# Nanobody designs against a Sinosporangium FAS1 domain-containing protein

Target, the FAS1 domain-containing protein (possibly one domain of it): MAGKPVVTAAASSPTLTTFAAAVKRADLTETLNKAKDITVFIPSNEAFSKVPKDKLSQLLGDKQKLTKVLNYHVVEGRKTPDDLKQGTLQTIDGGELITKNENGEITVNDAKVTCGNITTANATVYIIDKVLQPE

Starting nanobody, numbered sequentially along the chain: QVQLVESGGGLVQAGGSLRLSCAASGFTFRPFEMAWYRQAPGKEREWVAAINLRLDYTRYADSVKGRFTISRDNAKNTVYLQMNSLKPEDTAVYYCNVQGPRRRGYENDYWGQGTQVTVSA

The two are predicted to dock like this:
């Protein structure tokens, strides 16, 4: 992952392919790959499977809603695990994420980080077990 | 207090062009997105175009892609919508929208009063 931009890295990972496809559908691939020093909270394919099928279809069929949800997963700046200790982050959607690190378990809103602080060419990645929803 | 004032609407023949402006003032925050929406009589308001101010990228509804261009002037705090190759179905009231930082579920978005665009056959 370290030598690839973030969306390219996600597309190459077998567990992150739904996220990469969603970014492509929203026409955000180049935007996120060219951004300098962002943090991306990437839901795994398993995380996407927890979304009810009708809600997921509605999301993927509405590019404007999809873009808002994807932007809610992106934060300016590279955030370390220490930066995630009990705080808030402003996303590029403008909404807040609530972060906690309790006994080595990192959460973002209600999502658990399953693998964090992953370096890509332009981003720090935290893989999460639920899709983050704005609001 | 935040104010959004749209201008540049009017009556134009099909195939013509208009340039809409949205003058924004009174922000105590740095906006995250500026957008144009439109609403035709008897229809729901629909999104037209947006510019994300954090990663500086633009997006368009499929119905206007290739014909409309959103841009901004940072010095004047103004966003524009250049509308080319106008069609009668583009007839609507066009609204400017600005989104600021949201906290704990509080909405922080602002709307202008709208400007009428009428495209005659």
């Amino acid at each position: 992952m370290a030598g690839k931009p973030v969306v390219t890295a996600a597309a190459s990972s077998p567990t992150l392919t739904t996220f990469a496809a969603a970014v492509k559908r929203a026409d955000l691939t180049e935007t996120l790959n060219k951004a300098k020093d962002i943090t991306v909270f990437i839901p795994s394919n398993e995380a996407f499977s927890k979304v009810p099928k009708d809600k997921l279809s509605q999301l993927l069929g509405d590019k404007q809603k999809l873009t808002k949800v994807l932007n809610y997963h992106v934060v300016e700046g590279r955030k370390t695990p220490d930066d995630l200790k009990q705080g808030t982050l402003q996303t590029i959607d403008g909404g807040e994420l609530i972060t906690k690190n309790e006994n080595g378990e990192i959460t973002v809103n209600d999502a658990k980080v399953t693998c964090g602080n992953i370096t890509t060419a332009n981003a720090t990645v935290y893989i999460i077990d639920k899709v983050l929803q704005p609001e | 207090q935040v104010q959004l004032v749209e201008s540049g609407g009017g009556l134009v023949q099909a195939g013509g062009s208009l340039r809409l402006s949205c003058a924004a003032s009174g922000f105590t925050f740095r906006p995250f997105e500026m957008a144009w929406y439109r609403q035709a009589p008897g229809k729901e308001r629909e999104w037209v175009a947006a510019i994300n101010l954090r990663l500086d990228y633009t997006r368009y509804a499929d119905s206007v892609k290739g014909r409309f261009t959103i841009s901004r002037d940072n010095a004047k705090n103004t966003v524009y919508l250049q509308m080319n190759s106008l069609k009668p179905e583009d007839t609507a009231v066009y609204y400017c929208n600005v989104q600021g930082p949201r906290r704990r579920g509080y909405e922080n978005d602002y709307w202008g009063q709208g400007t009428q665009v009428t495209v005659s056959a």

All structures and binding changes were predicted by computer, and none was measured in the lab.

Design 1. Predicted binding under N52M, L55I and Y57L was severely impaired, and the model could not place the nanobody reliably. In CDR2, Asn52 had hydrogen-bonded to the backbone of target Ile92, Leu55 had rested against target Thr31, Ala35 and Ile92, and Tyr57 had hydrogen-bonded to target Asn71. Methionine and leucine cannot make those bonds, a plausible cause, though no change was isolated.

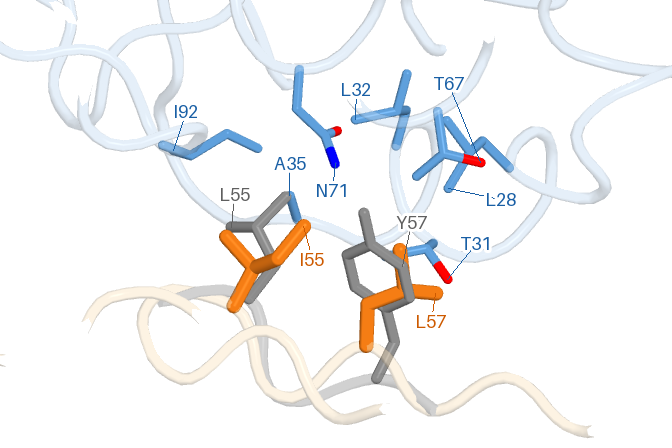
L55I and Y57L near target Leu28, Thr31, Ala35, Asn71 and Ile92, with old side chains gray, new ones orange and target residues blue. The close-ups each come from a single predicted structure, whose polar contacts are dashed; some don't hold up in repeat predictions, and the text doesn't count them.

Design 2. By the model's reckoning, the D56P, E107K, N108D variant was a far weaker binder than the running best, still the starting design. None of the replaced residues had held a steady contact, and Pro56 only grazed target Thr31. Elsewhere, binder Phe32 lost target Thr91 and binder Arg102 lost target Gly95, while binder Arg30 gained a salt bridge to target Glu76. Altered loop shapes may have been responsible.

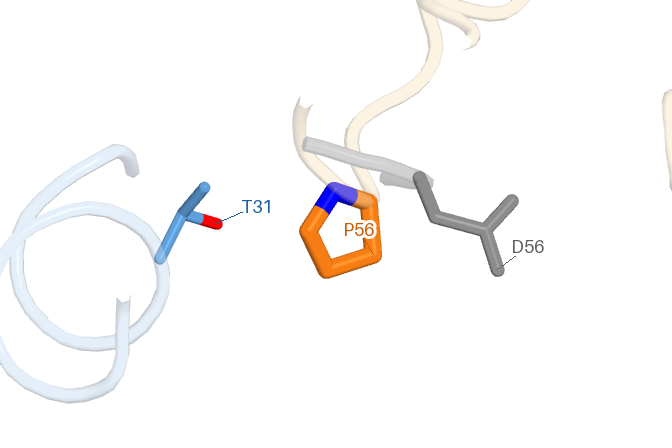
D56P beside target Thr31.

Design 3. Predicted affinity for R102Y was improved, making this the running best. Arg102, in CDR3, had formed a salt bridge with target Asp93 but sat near the like-charged target Lys68. Tyrosine hydrogen-bonded to both, kept the packing along target Asp93 to Gly95, reached target Pro134 and added a backbone bond to target Glu96. Replacing repulsion with a hydrogen bond probably outweighed the lost salt bridge. The binder's Arg30 also paired with target Glu76.

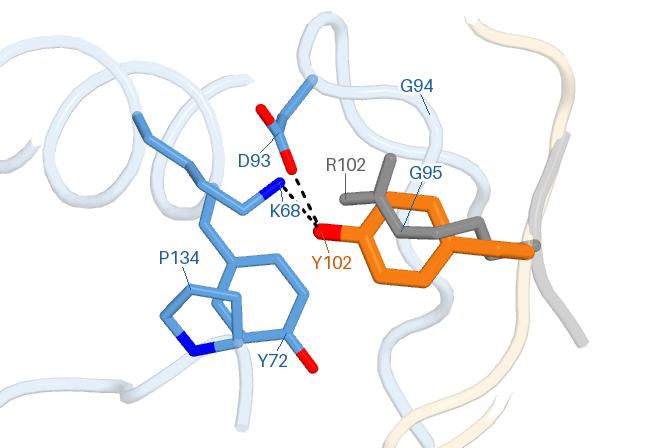
R102Y among target Lys68, Asp93, Gly94, Gly95 and Pro134.

Design 4. G100Q was marked by the model as probably a much worse binder. Gly100, in CDR3, had brushed target Gly94, whereas glutamine found no lasting partner. Binder Phe32 lost target Ile92, and binder Lys65 lost its salt bridge to target Asp27. Glycine may have allowed a loop shape that a larger residue disturbed.

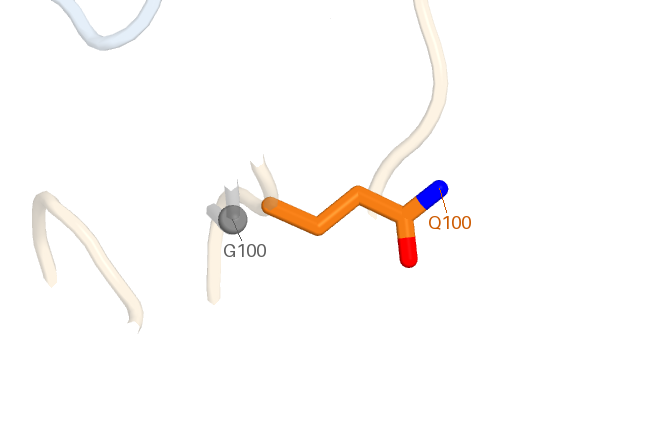
G100Q, with no target residue close enough to be drawn.

Design 5. Q99E, P101G and Y102V together sharply weakened predicted binding, leaving no dependable complex. Binder Gln99 and Pro101 had touched the target only lightly, but valine could not reproduce the hydrogen bonds from Tyr102 to target Lys68 and Asp93. A new negative charge near Asp93 and a floppier CDR3 may also have contributed.

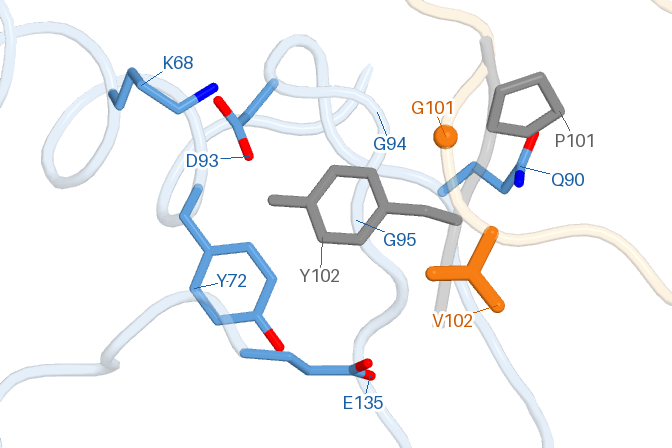
Y102V and P101G near target Lys68, Gln90, Asp93 and Gly94.

Design 6. With D56P, Y102R and E107K, the modelled complex seemed more loosely bound. Arg102 recovered its salt bridge to target Asp93, but again faced target Lys68 and lacked tyrosine's contacts with target Gly95 and Pro134. This fitted design 3, although Pro56 and Lys107, neither in steady contact, could have shared the blame.

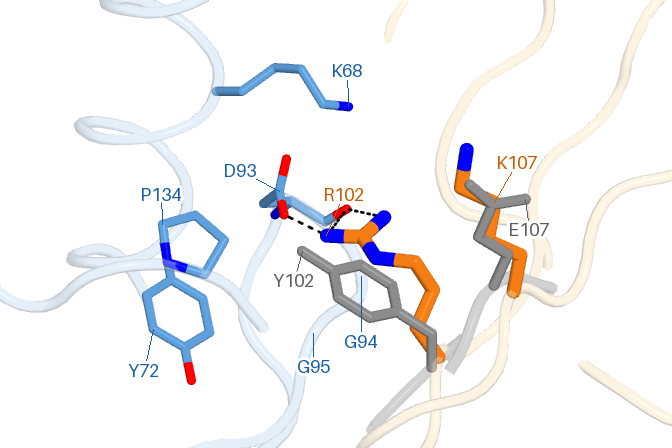
Y102R and E107K, with target Lys68, Asp93, Gly95 and Pro134.

Design 7. Predicted binding under F32I and G105W was improved, and both changes entered the running best. In CDR1, the smaller Ile32 kept phenylalanine's contacts with target Asp93 and Gly94 but gave up Gln90 and Ile92. Trp105, in CDR3, had no steady partner. New hydrogen bonds ran from binder Arg54, Arg59 and Gln99 to target Gln90, Gln64 and the Asp93 backbone, respectively. The interface may have settled more favorably, but neither change could be credited alone.

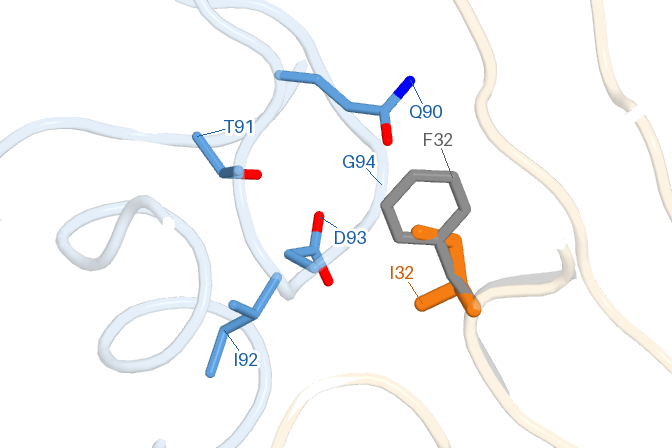
F32I against target Gln90 to Gly94.

Design 8. By the model's reckoning, the R103K variant was about as good a binder as the running best, and it was not kept. Lysine lay more fully against target Glu96 than arginine had. Both are positive and suit an acidic neighbor, which may explain the similar result.

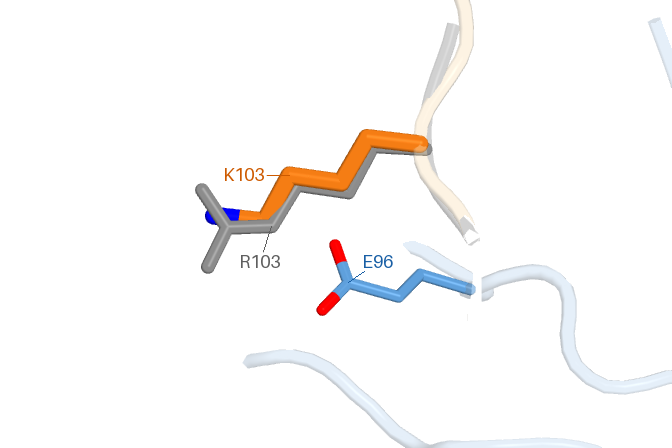
R103K beside target Glu96.

Design 9. Predicted affinity for Y57K was badly compromised, and the nanobody's placement became uncertain. Tyr57 had covered Leu28 and Thr31 on a target helix and hydrogen-bonded to target Asn71. In this CDR2 setting, a flexible, charged lysine apparently could not stand in for the ring.

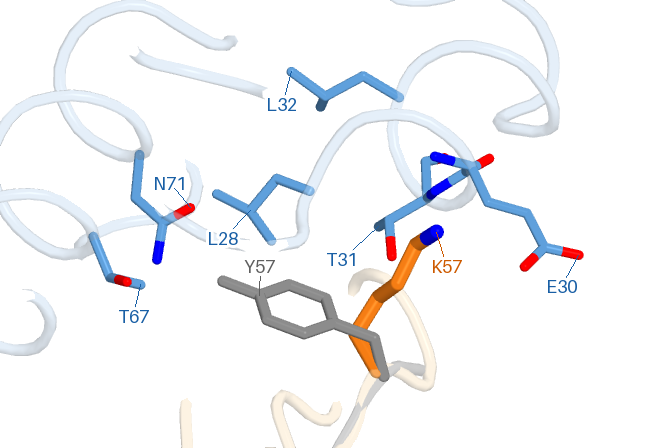
Y57K laid onto the earlier design's pose, near target Leu28, Thr31 and Asn71.

Design 10. The model flagged Y57K with R103K as probably a much worse binder, again without a trustworthy arrangement. R103K had been neutral alone, so the loss of Tyr57 from the target's helical surface was the likelier cause.

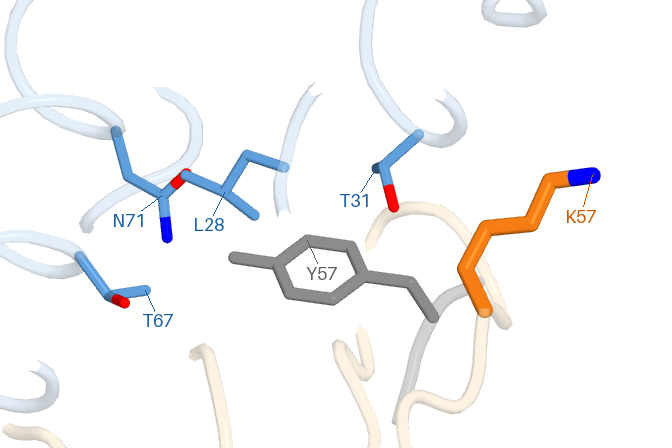
Y57K near target Leu28, Thr31, Thr67 and Asn71.

Design 11. D56G, Y57K and W105G together improved predicted binding and became the running best. This time Lys57 hydrogen-bonded to the backbone of target Asp27 and lay against Asp27 and Leu28. Gly56 made no steady contact, and the restored Gly105 only skimmed target Glu135. Since Y57K alone had fared so poorly, its value depended on one or both companions. Perhaps the neighboring glycine freed CDR2 to redirect the lysine, but removal of Trp105 was not tested separately.

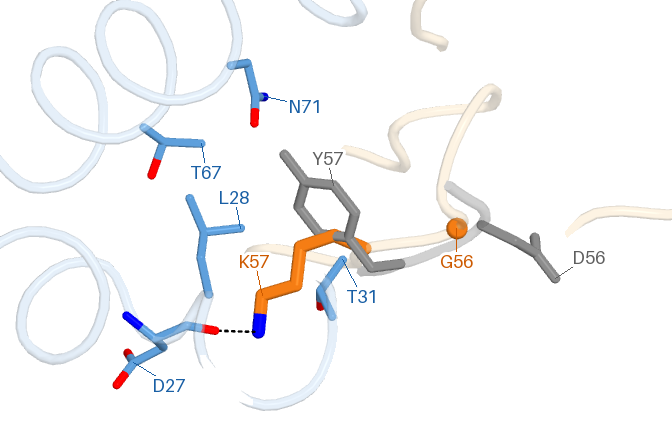
Y57K and D56G near target Asp27, Leu28, Thr31 and Asn71.

Design 12. With K57L and Y102V, the modelled complex seemed far more loosely bound, and its geometry was unreliable. Both changes put purely hydrocarbon side chains where hydrogen bonds had been, from Lys57 to the backbone of target Asp27 and from Tyr102 to target Lys68 and Asp93. Either loss could have mattered.

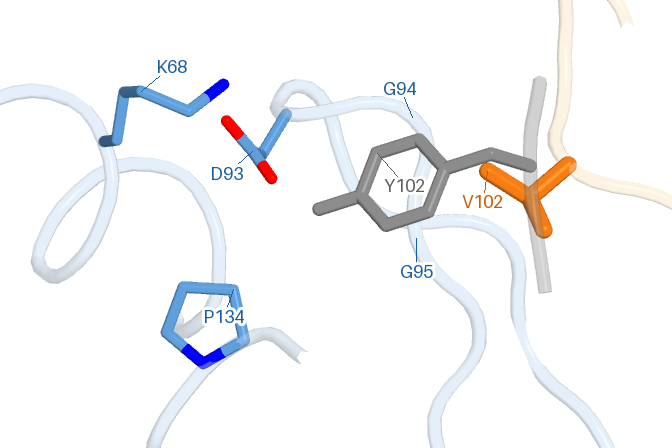
Y102V near target Lys68, Asp93, Gly94 and Gly95.

Design 13. Predicted binding under I32H was heavily impaired. Histidine met target Asp93 and Gly94 just as isoleucine had, but binder Arg54 lost its hydrogen bond to target Gln90. The polar ring may have unsettled its neighbors, though the contacts explained little of so large a drop.

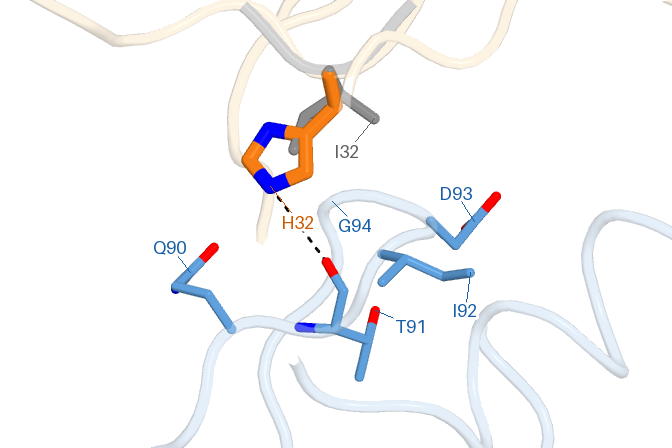
I32H against target Gln90 to Gly94.

Design 14. By the model's reckoning, the I32Y, Y102R variant was a much weaker binder than the running best. Tyr32 retained contact with target Asp93 and Gly94, but the bond from binder Arg54 to target Gln90 disappeared again. Arg102 traded tyrosine's packing for a salt bridge to target Asp93 and a like-charge encounter with target Lys68. Both positions may have contributed.

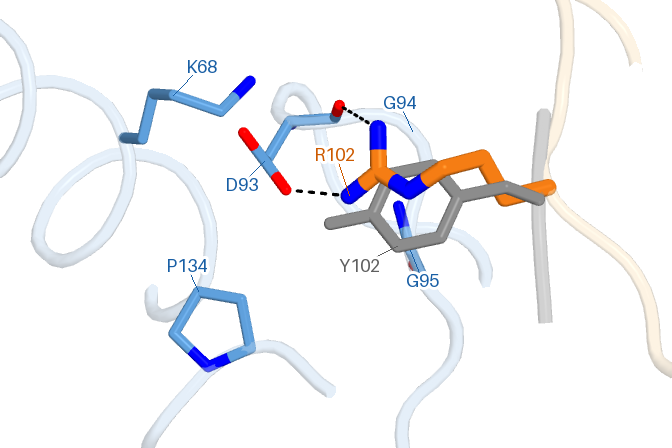
Y102R near target Lys68, Asp93, Gly94 and Gly95.

Design 15. Predicted affinity for L55R with G105D was severely compromised, and no credible docking emerged. Leu55 had occupied a largely nonpolar patch formed by target Thr31, Ala35 and Ile92, probably a poor home for arginine. Asp105 might also have been repelled by target Glu135.

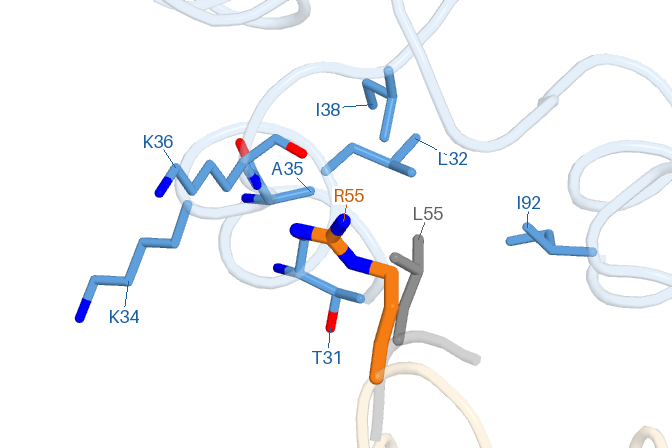
L55R laid onto the earlier design's pose, near target Thr31, Ala35 and Ile92.

Design 16. R59L, Y102N and R103G together were rated by the model as probably much worse for binding. Leu59, in CDR2, stayed against target Thr67 but lost arginine's hydrogen bond to target Gln64. Asn102 held none of tyrosine's contacts, perhaps because it was too short, and Gly103 merely brushed target Glu96, as arginine had. Binder Pro101 also lost its packing against target Gln90.

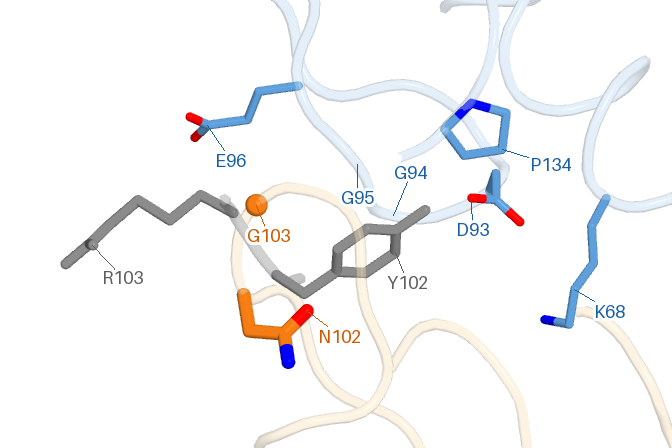
Y102N and R103G near target Lys68, Asp93 to Glu96, and Pro134.

Design 17. I32L greatly weakened predicted binding, and the model settled on no convincing pose. Leucine matches isoleucine in size and hydrophobicity, so branching may have mattered beside target Asp93 and Gly94. Phenylalanine had been accommodated in earlier designs, however, and the contacts offered no clear explanation.

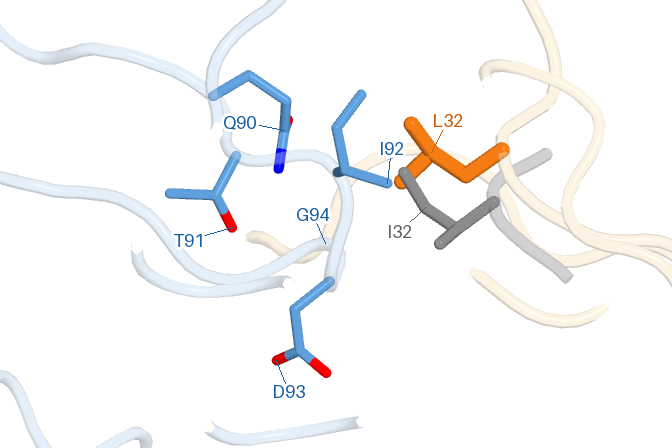
I32L near target Gln90 to Gly94.

Design 18. With R54H and R104K, the modelled complex seemed far more loosely bound, with no well-defined placement. Arg54, in CDR2, had formed a salt bridge with target Glu76, hydrogen-bonded to target Gln90 and leaned on target Ile92. The shorter, mostly neutral histidine was unlikely to do all that. Arg104 had only grazed target Glu135, making R54H the likelier, though unisolated, cause.

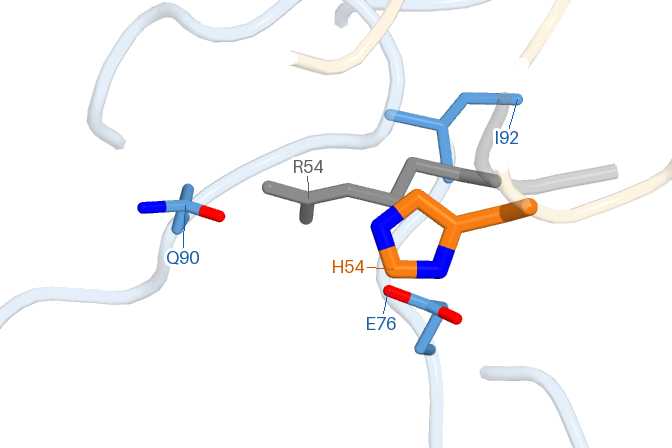
R54H laid onto the earlier design's pose, near target Glu76, Gln90 and Ile92.

The overall best was design 11, carrying F32I, D56G, Y57K and R102Y. It was predicted to bind far better than the start, with a confidently modelled interface.

Final nanobody: QVQLVESGGGLVQAGGSLRLSCAASGFTFRPIEMAWYRQAPGKEREWVAAINLRLGKTRYADSVKGRFTISRDNAKNTVYLQMNSLKPEDTAVYYCNVQGPYRRGYENDYWGQGTQVTVSA

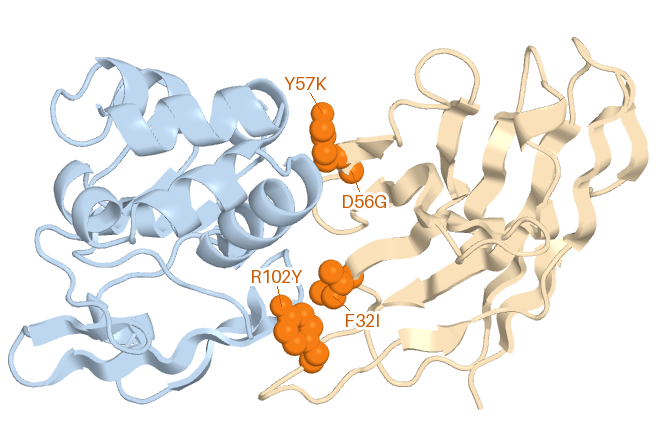
The whole final complex, with the target pale blue, the binder pale orange and side chains that differ from the start as orange spheres.

The predictions favored a binder that gripped the target's stretch from Gln90 to Gly95 and the adjoining helices. The clearest preference was for tyrosine at binder position 102, a neutral ring that bridged target Lys68 and Asp93. At position 32, the final setting favored isoleucine against target Asp93 and Gly94.

In CDR2, the favored designs kept Asn52 bonded to the backbone of target Ile92, a nonpolar Leu55 against target Thr31, Ala35 and Ile92, and long, hydrogen-bonding arginines at 54 and 59, reaching target Glu76 and Gln90, and Gln64, respectively. Binder Arg30 also paired with target Glu76, and framework Trp47 rested on target Gln64. Position 57 took tyrosine, or lysine when accompanied by Gly56 and Gly105, while position 103 accepted arginine or lysine.

The predictions argued against arginine at binder position 102, histidine or leucine at 32, glutamine in place of Gly100, and Y57K on its own. On evidence from combined changes only, they also disfavored short side chains at 102, proline at 56, a charge at 55 and removal of the hydrogen-bonding groups in CDR2.